The target is a response regulatory domain-containing protein from Alphaproteobacteria, and the sequence shown may be just one domain of it. The binder is a nanobody (VHH).

Target sequence: MTELCRVLYVDDDPDLRSMAELALGTVGGLAVTLCADGAQAPMLARVSQAQMVLLDVVMPGLDGPGTLAALRADDFTASLPVLFVTAKDTDAERAELLALGAVGVITKPLDLMGMAAQVKAIWAGLPGE

Starting nanobody: EVQLVESGGGTVQPGGSLRLSCEVSGTISSVAYYGWDRQAPGKQRELVATILSDGRPFYADSVKGRFAISRDKDKNTVYLEMNNLKPEDTAVYYCDVLSLDDDDGRWEASWGQGTQVTVSS

Here is the predicted structure of the unmutated complex.
Amino acid sequence: MTELCRVLYVDDDPDLRSMAELALGTVGGLAVTLCADGAQAPMLARVSQAQMVLLDVVMPGLDGPGTLAALRADDFTASLPVLFVTAKDTDAERAELLALGAVGVITKPLDLMGMAAQVKAIWAGLPGE
Amino acid sequence: EVQLVESGGGTVQPGGSLRLSCEVSGTISSVAYYGWDRQAPGKQRELVATILSDGRPFYADSVKGRFAISRDKDKNTVYLEMNNLKPEDTAVYYCDVLSLDDDDGRWEASWGQGTQVTVSS
């Protein structure tokens, strides 16, 4: 079982990208690549060798679901586990995001001290493929 | 539909240089990236260089400082300048693009048939 070391965080909000780097990188010890534009996520995931993508749902231009579709269209990123990040965590929204193929959902506001442990726990629960 | 045609490959001695070209045709409205991959016999396909829609280039560690990717928007052509070539650079080089299909709103990865680069003494 490969340990989680490298993640891509996709969010158009520069403050949230900075907070994610603190939570996942500084606190969590992960190598974090930050992505402001969902259309760039497939190549940034590939060049950083990301093992998992954390993906904001609401973004201008290409939103979270659209970015997931772009990741799935690229053979090199098509199988990457995706976690959606959302401010709204209703049962209906969670079900929709999981139906798109996400492996989980993380609710805003970002938990600076606990987010990395949550992400690592989700990773550890994934099938060994 | 997007079509890609690579050219510029050939045989060179170690230390030599080549310039690969990739002509991109078809309707291109939104592009996530252009790139070059390579595949040596018996090896998996690997990233060589990419240029994002905002112009930022990225390179594999094995080619940094020796290769340069660029794009000519007027000619719809992507280039790979390869300098100080080594035998381990021998491979088929593929140009690729990730683009949005205007008609159905779906992202599509496209690549060409490849061009052979051989570096031998």
């Amino acid at each position: 079982m490969t340990e989680l070391c490298r993640v891509l965080y996709v969010d158009d909000d520069p403050d949230l990208r900075s907070m994610a780097e603190l939570a996942l990188g500084t606190v969590g010890g992960l190598a974090v690549t930050l992505c402001a534009d969902g259309a760039q996520a497939p190549m940034l995931a590939r060049v950083s060798q990301a093992q998992m993508v954390l993906l904001d749902v609401v973004m201008p231009g290409l939103d979270g679901p659209g970015t997931l579709a772009a990741l799935r269209a690229d053979d090199f990123t098509a199988s990457l586990p995706v976690l959606f990040v959302t401010a709204k965590d209703t049962d209906a929204e969670r079900a929709e995001l999981l139906a798109l193929g996400a492996v989980g959902v993380i609710t805003k506001p970002l938990d600076l001290m606990g987010m990395a442990a949550q992400v690592k726990a989700i990773w550890a629960g994934l099938p060994g493929e | 539909e997007v079509q890609l045609v690579e050219s510029g490959g050939g045989t060179v001695q170690p230390g030599g240089s080549l310039r690969l070209s990739c002509e991109v045709s078809g309707t291109i409205s939104s592009v996530a990236y252009y790139g070059w991959d390579r595949q040596a016999p018996g090896k998996q396909r690997e990233l060589v260089a990419t240029i994002l829609s905002d112009g930022r280039p990225f390179y594999a560690d094995s080619v940094k400082g020796r290769f340069a990717i660029s794009r000519d928007k007027d000619k719809n052509t992507v280039y790979l300048e390869m300098n100080n070539l080594k035998p381990e650079d021998t491979a088929v080089y593929y140009c690729d693009v990730l683009s949005l299909d205007d008609d159905d709103g779906r992202w599509e990865a496209s690549w060409g048939q490849g061009t052979q680069v051989t570096v031998s003494s």

The site on the target takes in a helical stretch bearing Q40, P42, M43, L44, R46 and V47, another bearing A69, A70 and A73, and loop residues including L62, D74, D75 and F76. Numbering is sequential along each chain and follows no antibody scheme.

Every structure and binding outcome here is computed, not measured. Each mutant is made from the reference, the best design so far, and compared with it. The starting nanobody is the first reference.

## Mutant 1: W107F

Q: What does W107F, in the binder's CDR3, do to predicted binding?

A: Computed binding goes down sharply. In the reference, W107 lies against target L62, A69 and A70, whereas the mutant cannot be placed reliably on the target. Alanines leave a shallow nonpolar surface, which the broad indole probably covers better than a phenyl ring.

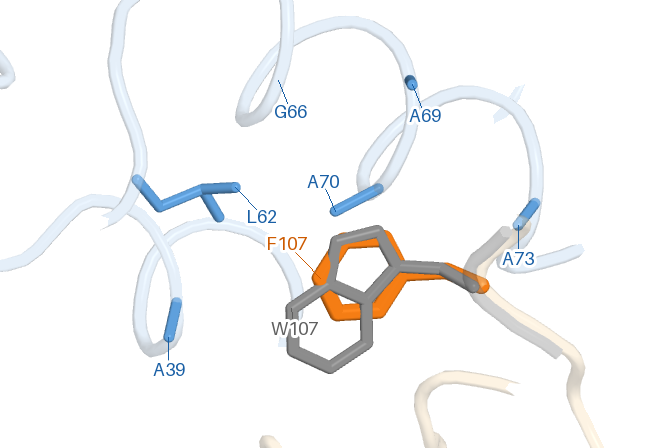
W107F near target L62, A69 and A70, with the old side chain gray, the new one orange and target residues blue. In every panel, a dashed line is a polar contact in that particular model; the description keeps to bonds found in a majority of the models.

## Mutant 2: Y33W

Q: How does the binder fare with Y33W in CDR1?

A: It is a much poorer predicted binder. Y33 rests against target M43 and D74 and also hydrogen bonds to D74. With tryptophan, no dependable binding arrangement emerges. The larger ring lacks the hydroxyl and may be unable to combine nonpolar contact and hydrogen bonding in the same space.

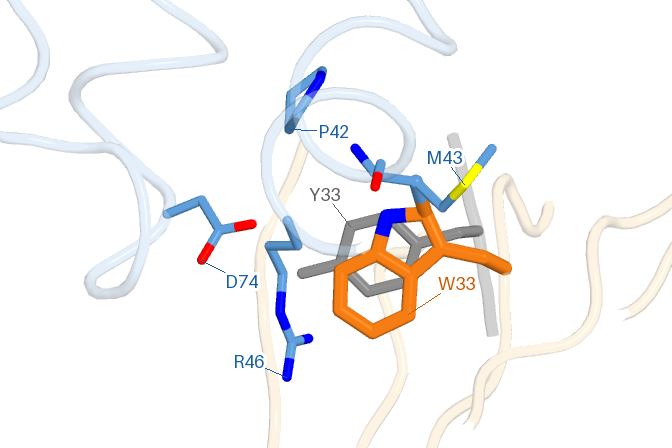
Y33W beside target P42, M43, R46 and D74.

## Mutant 3: L98V

Q: What follows from shortening a CDR3 side chain with L98V?

A: Computed binding goes down a long way. L98 meets target P42 and A73, bridging the two helical stretches, but the valine mutant's position on the target is uncertain. Valine is shorter and branches next to the backbone, so it plausibly fails to fill that gap.

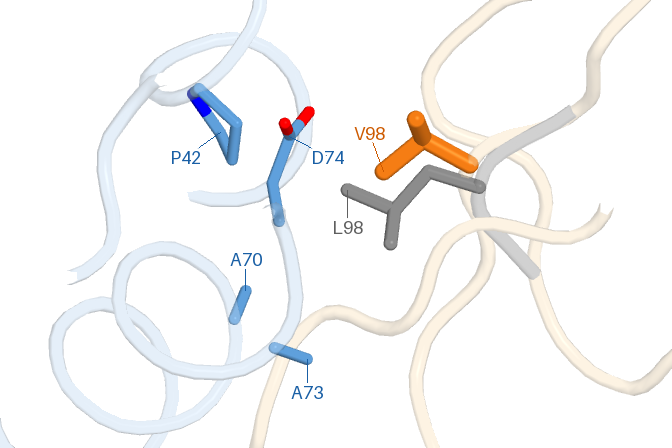
L98V, laid onto the reference's pose, with target P42, A70, A73 and D74.

## Mutant 4: A109Q

Q: What is the effect of A109Q, also in CDR3?

A: This mutant is a far better predicted binder and becomes the reference. A109 only grazes target A73 and D74. Glutamine lies along target D74 and D75 and hydrogen bonds to the backbone of D75. The binder's framework W111 also gains a hydrogen bond to D75 and contact with target F76. A longer, neutral polar side chain seems to suit this acidic loop, and may help seat W111.

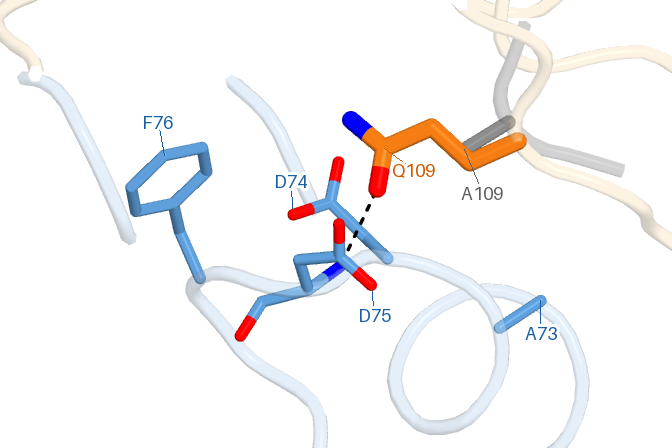
A109Q with target A73, D74, D75 and F76.

## Mutant 5: Y33R

Q: With Q109 carried forward, how does Y33R in CDR1 compare?

A: It is a much poorer predicted binder. Y33 still touches target M43 and hydrogen bonds to target D74 in the reference, while the arginine mutant has no trustworthy placement. Arginine could in principle pair with D74. Taken with the tryptophan result, however, this suggests that the position depends on tyrosine's particular geometry of ring and hydroxyl.

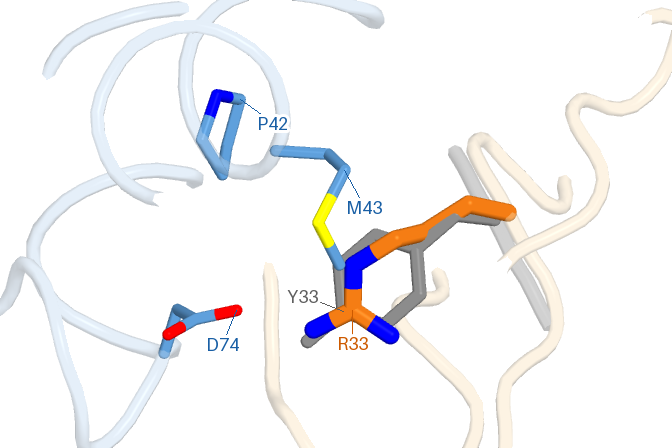
Y33R, laid onto the reference's pose, with target P42, M43 and D74.

## Mutant 6: E108D

Q: What happens when E108D shortens an acidic side chain in CDR3?

A: Computed binding goes down steeply. Both residues only brush target A73, so the contacts do not explain the drop. Holding the negative charge closer to the backbone might disturb CDR3 or place that charge unfavorably relative to target D74 and D75.

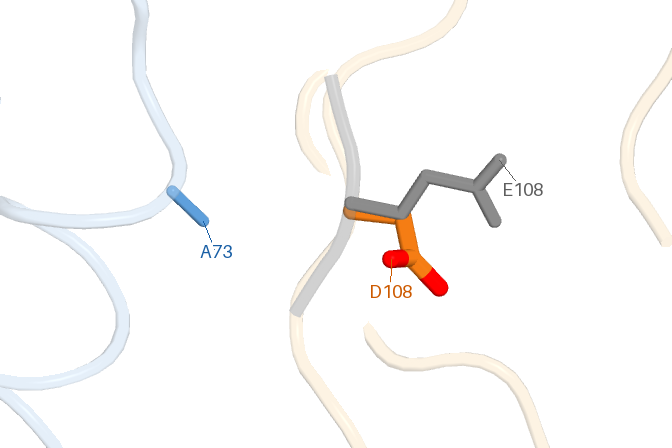
E108D next to target A73.

## Mutant 7: D54S

Q: How does D54S in CDR2 change the prediction?

A: The result is a far poorer predicted binder. D54 hydrogen bonds to target Q40, whereas serine makes no lasting contact. Binder R56 loses its own bond to Q40, and binder L47 leaves target M43, although binder Y33 gains a hydrogen bond to target R46. The aspartate appears both to engage Q40 and to help position R56.

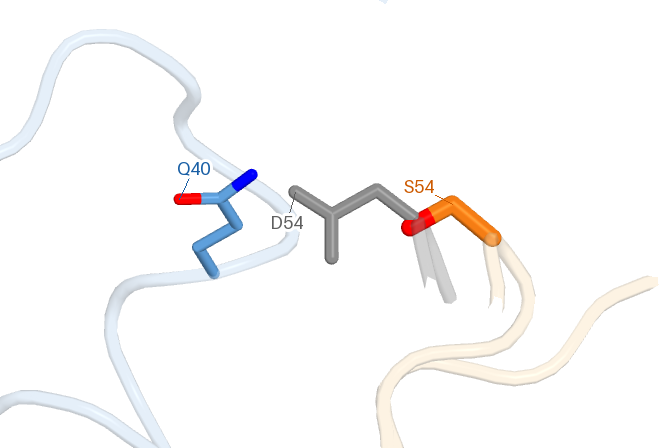
D54S next to target Q40.

## Mutant 8: T50D

Q: What comes of introducing a negative charge into CDR2 with T50D?

A: Computed binding goes down. Like threonine, aspartate touches target M43, and it adds a salt bridge to target R46. Binder Y33 also gains contact and a hydrogen bond with R46, while binder L47 shifts from target M43 to V47. But binder D54 loses its bond to target Q40, and binder Q109 no longer rests against target D75. These losses, perhaps with the cost of burying a charge beside methionine, seem to outweigh the salt bridge.

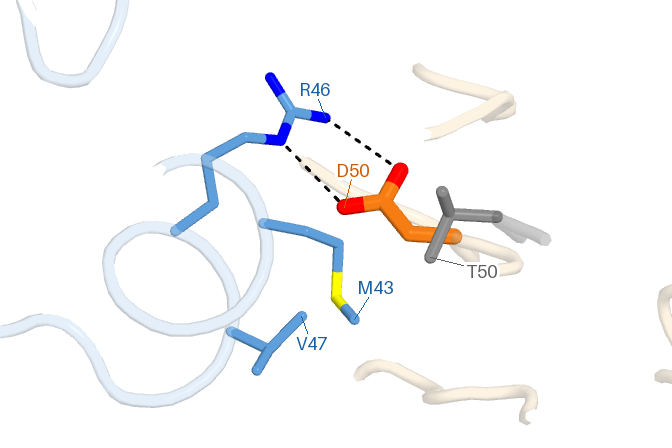
T50D with target M43, R46 and V47.

## Mutant 9: S53Y

Q: How does the bulkier side chain of S53Y fare in CDR2?

A: The mutant is a poorer predicted binder. S53 is only marginally in contact with target Q40, and tyrosine finds no stable partner. Binder L47 also loses contact with target M43. The ring may nudge the binder out of position while adding nothing to the interface.

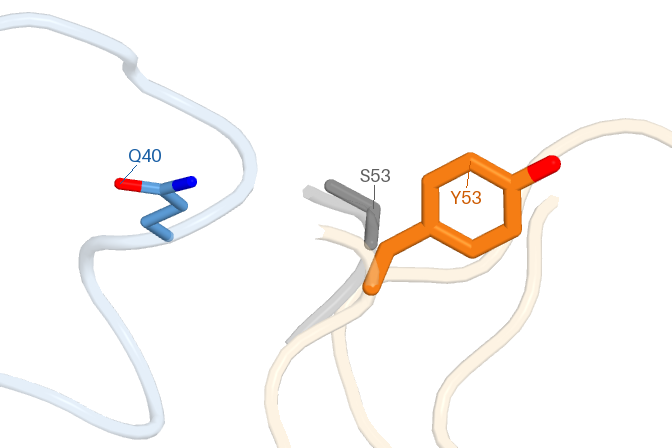
S53Y near target Q40.

## Mutant 10: E108R

Q: What does reversing a CDR3 charge with E108R do?

A: Computed binding goes up, and A109Q/E108R becomes the reference. Arginine, like glutamate, merely skims target A73, so no new contact accounts for the gain. Longer-range electrostatics is a reasonable guess: target D74 and D75 follow A73, and a positive charge should suit them better than either acidic residue tried here.

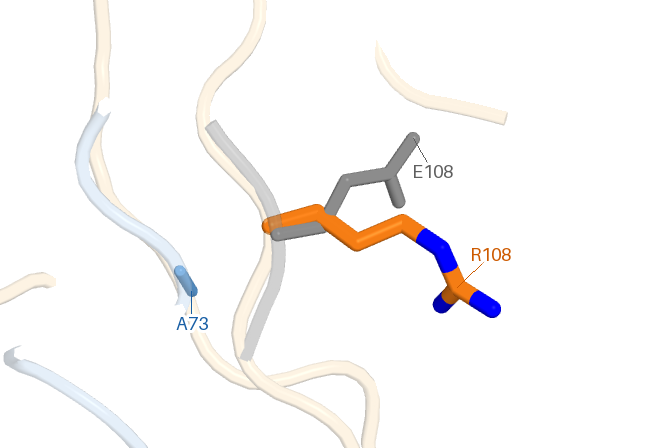
E108R next to target A73.

## Mutant 11: R56T

Q: On this background, what is the outcome of R56T in CDR2?

A: It gives a much poorer predicted binder. R56 hydrogen bonds to target Q40, but the shorter threonine makes no consistent contact, and binder D54 loses its bond to Q40 too. Binder L98 picks up contact with target D74, apparently too little to compensate. This mirrors D54S and suggests that D54 and R56 support each other.

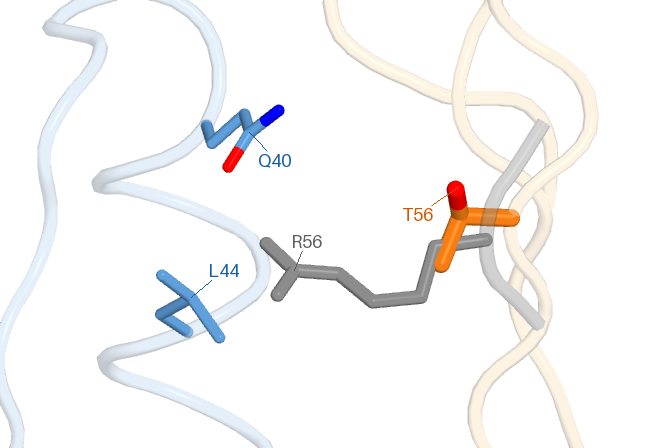
R56T with target Q40 and L44.

## Mutant 12: L52I

Q: What does moving a side-chain branch with L52I do in CDR2?

A: Computed binding stays about the same, and the reference keeps leucine. Both residues sit against target Q40 and M43. Their similar size and nonpolar character seem to matter more here than the branch point.

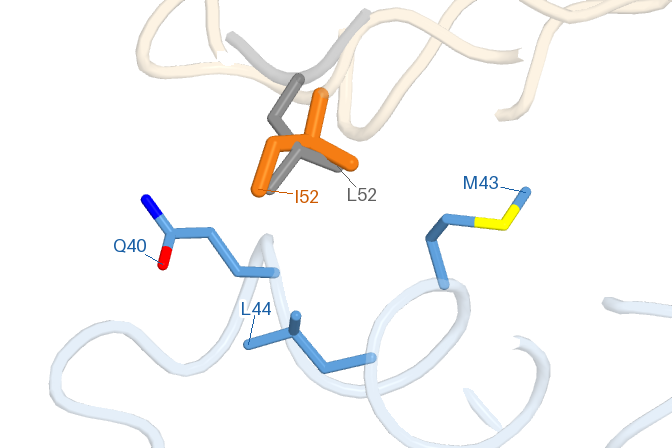
L52I with target Q40, M43 and L44.

## Mutant 13: W107F

Q: How does W107F behave in a CDR3 that carries R108 and Q109?

A: Again, computed binding goes down sharply. This time phenylalanine is modelled against target L62, A69 and A70, the same partners as tryptophan, so their identity does not explain the loss. The smaller ring probably covers them less completely.

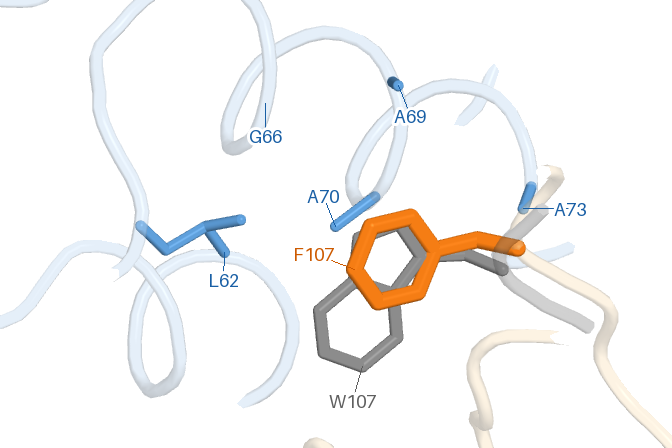
W107F with target L62, G66, A69, A70 and A73.

## Mutant 14: F58Y

Q: What does adding a hydroxyl with F58Y do in CDR2?

A: The mutant is a comparable predicted binder, and the reference is unchanged. F58 touches target L44 and V47, while tyrosine keeps only L44. Either ring appears adequate for this nonpolar patch, and the hydroxyl finds no hydrogen-bond partner on the target.

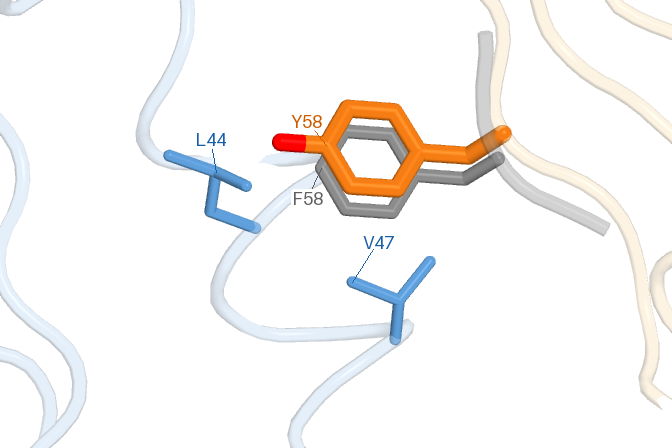
F58Y with target L44 and V47.

## Mutant 15: G105R

Q: What is the effect of placing another arginine in CDR3 with G105R?

A: Computed binding is essentially unchanged, so glycine stays. Neither residue makes sustained contact with the target. Compared with E108R, this suggests that the benefit of a charge change depends on where it sits.

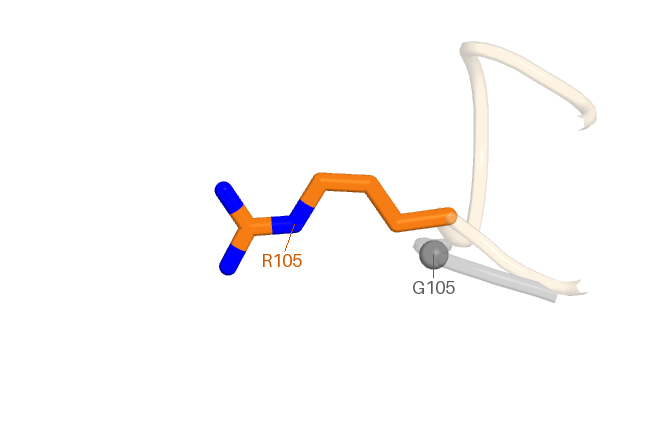
G105R, with no target residue close enough to be drawn.

## Mutant 16: D54S

Q: How does D54S in CDR2 fare with R108 present?

A: Once more it is a far poorer predicted binder. Serine loses the aspartate's hydrogen bond to target Q40, and binder R56 again lets go of Q40. The repeated pattern strengthens the inference that these CDR2 residues work as a pair.

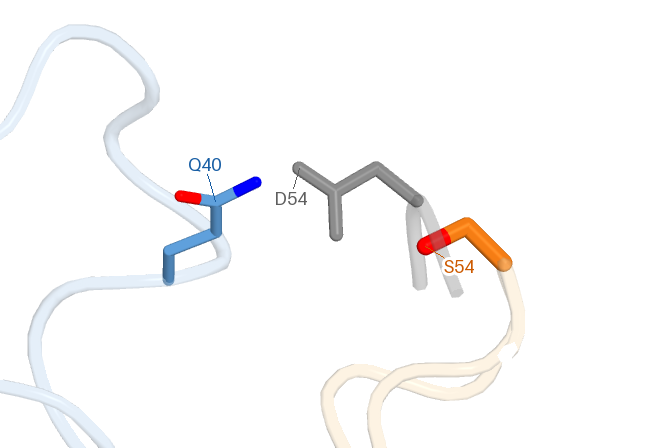
D54S beside target Q40.

## Mutant 17: W107S

Q: What happens with the small polar side chain of W107S in CDR3?

A: Computed binding goes down by a wide margin. Serine touches only target A70, giving up tryptophan's contacts with L62 and A69. As with phenylalanine, the likely cause is reduced coverage of this nonpolar surface.

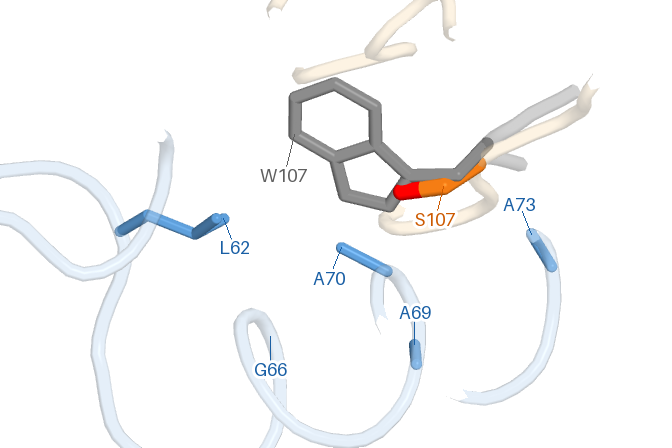
W107S with target L62, G66, A69, A70 and A73.

## Mutant 18: L98F

Q: What follows from enlarging a CDR3 side chain with L98F?

A: This is a much poorer predicted binder. Phenylalanine trades leucine's partners, target P42 and A73, for A39 and A70, and the interface rearranges. Binder A32 and L52 gain contact with target A39 and L44 respectively, and binder S53 hydrogen bonds to target Q40. However, binder Y33 and D54 lose their bonds to target D74 and Q40, and binder W107 leaves target A69. With valine also disfavored, the gap seems sized for leucine.

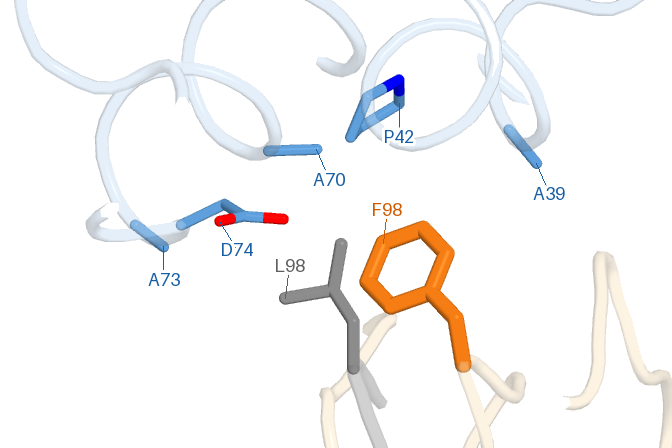
L98F with target A39, P42, A70, A73 and D74.

## What the predictions favor

The best design is A109Q/E108R, a far better predicted binder than the starting nanobody, with a confidently modelled interface.

Final nanobody: EVQLVESGGGTVQPGGSLRLSCEVSGTISSVAYYGWDRQAPGKQRELVATILSDGRPFYADSVKGRFAISRDKDKNTVYLEMNNLKPEDTAVYYCDVLSLDDDDGRWRQSWGQGTQVTVSS

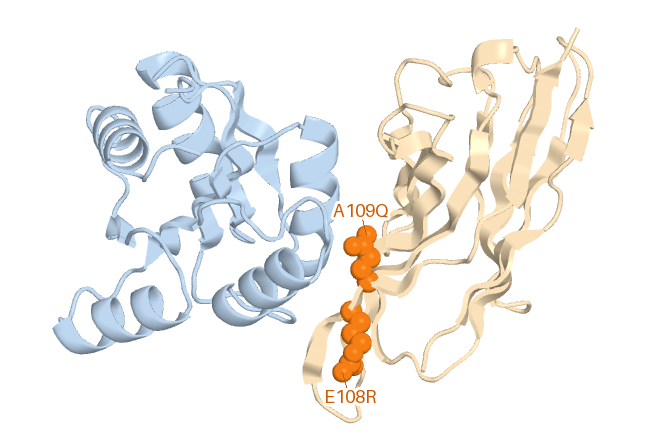
The final complex, with the target pale blue, the binder pale orange and the side chains changed by A109Q/E108R as orange spheres.

The predictions favor closely fitted nonpolar contacts: binder W107 over target L62, A69 and A70, binder L98 between target P42 and A73, and binder Y33 against target M43 with a hydrogen bond to D74. There is more latitude at binder position 52, which accepts leucine or isoleucine, and 58, which accepts phenylalanine or tyrosine.

Around these, target Q40 favors hydrogen bonds from both binder D54 and R56. The target's D74–F76 loop favors glutamine at binder position 109, joined by binder W111, and arginine is preferred to either acid at 108. In the binder's framework, D37 forms a salt bridge with target R46 and L47 lies against target M43 and R46, though neither binder residue is tested by mutation.

The changes to avoid, by these predictions, are shrinking binder W107, resizing L98, replacing Y33, breaking the D54 and R56 pair, adding bulk at 53, and putting aspartate at 50 or 108. Even a new salt bridge can accompany weaker predicted binding when established contacts are lost.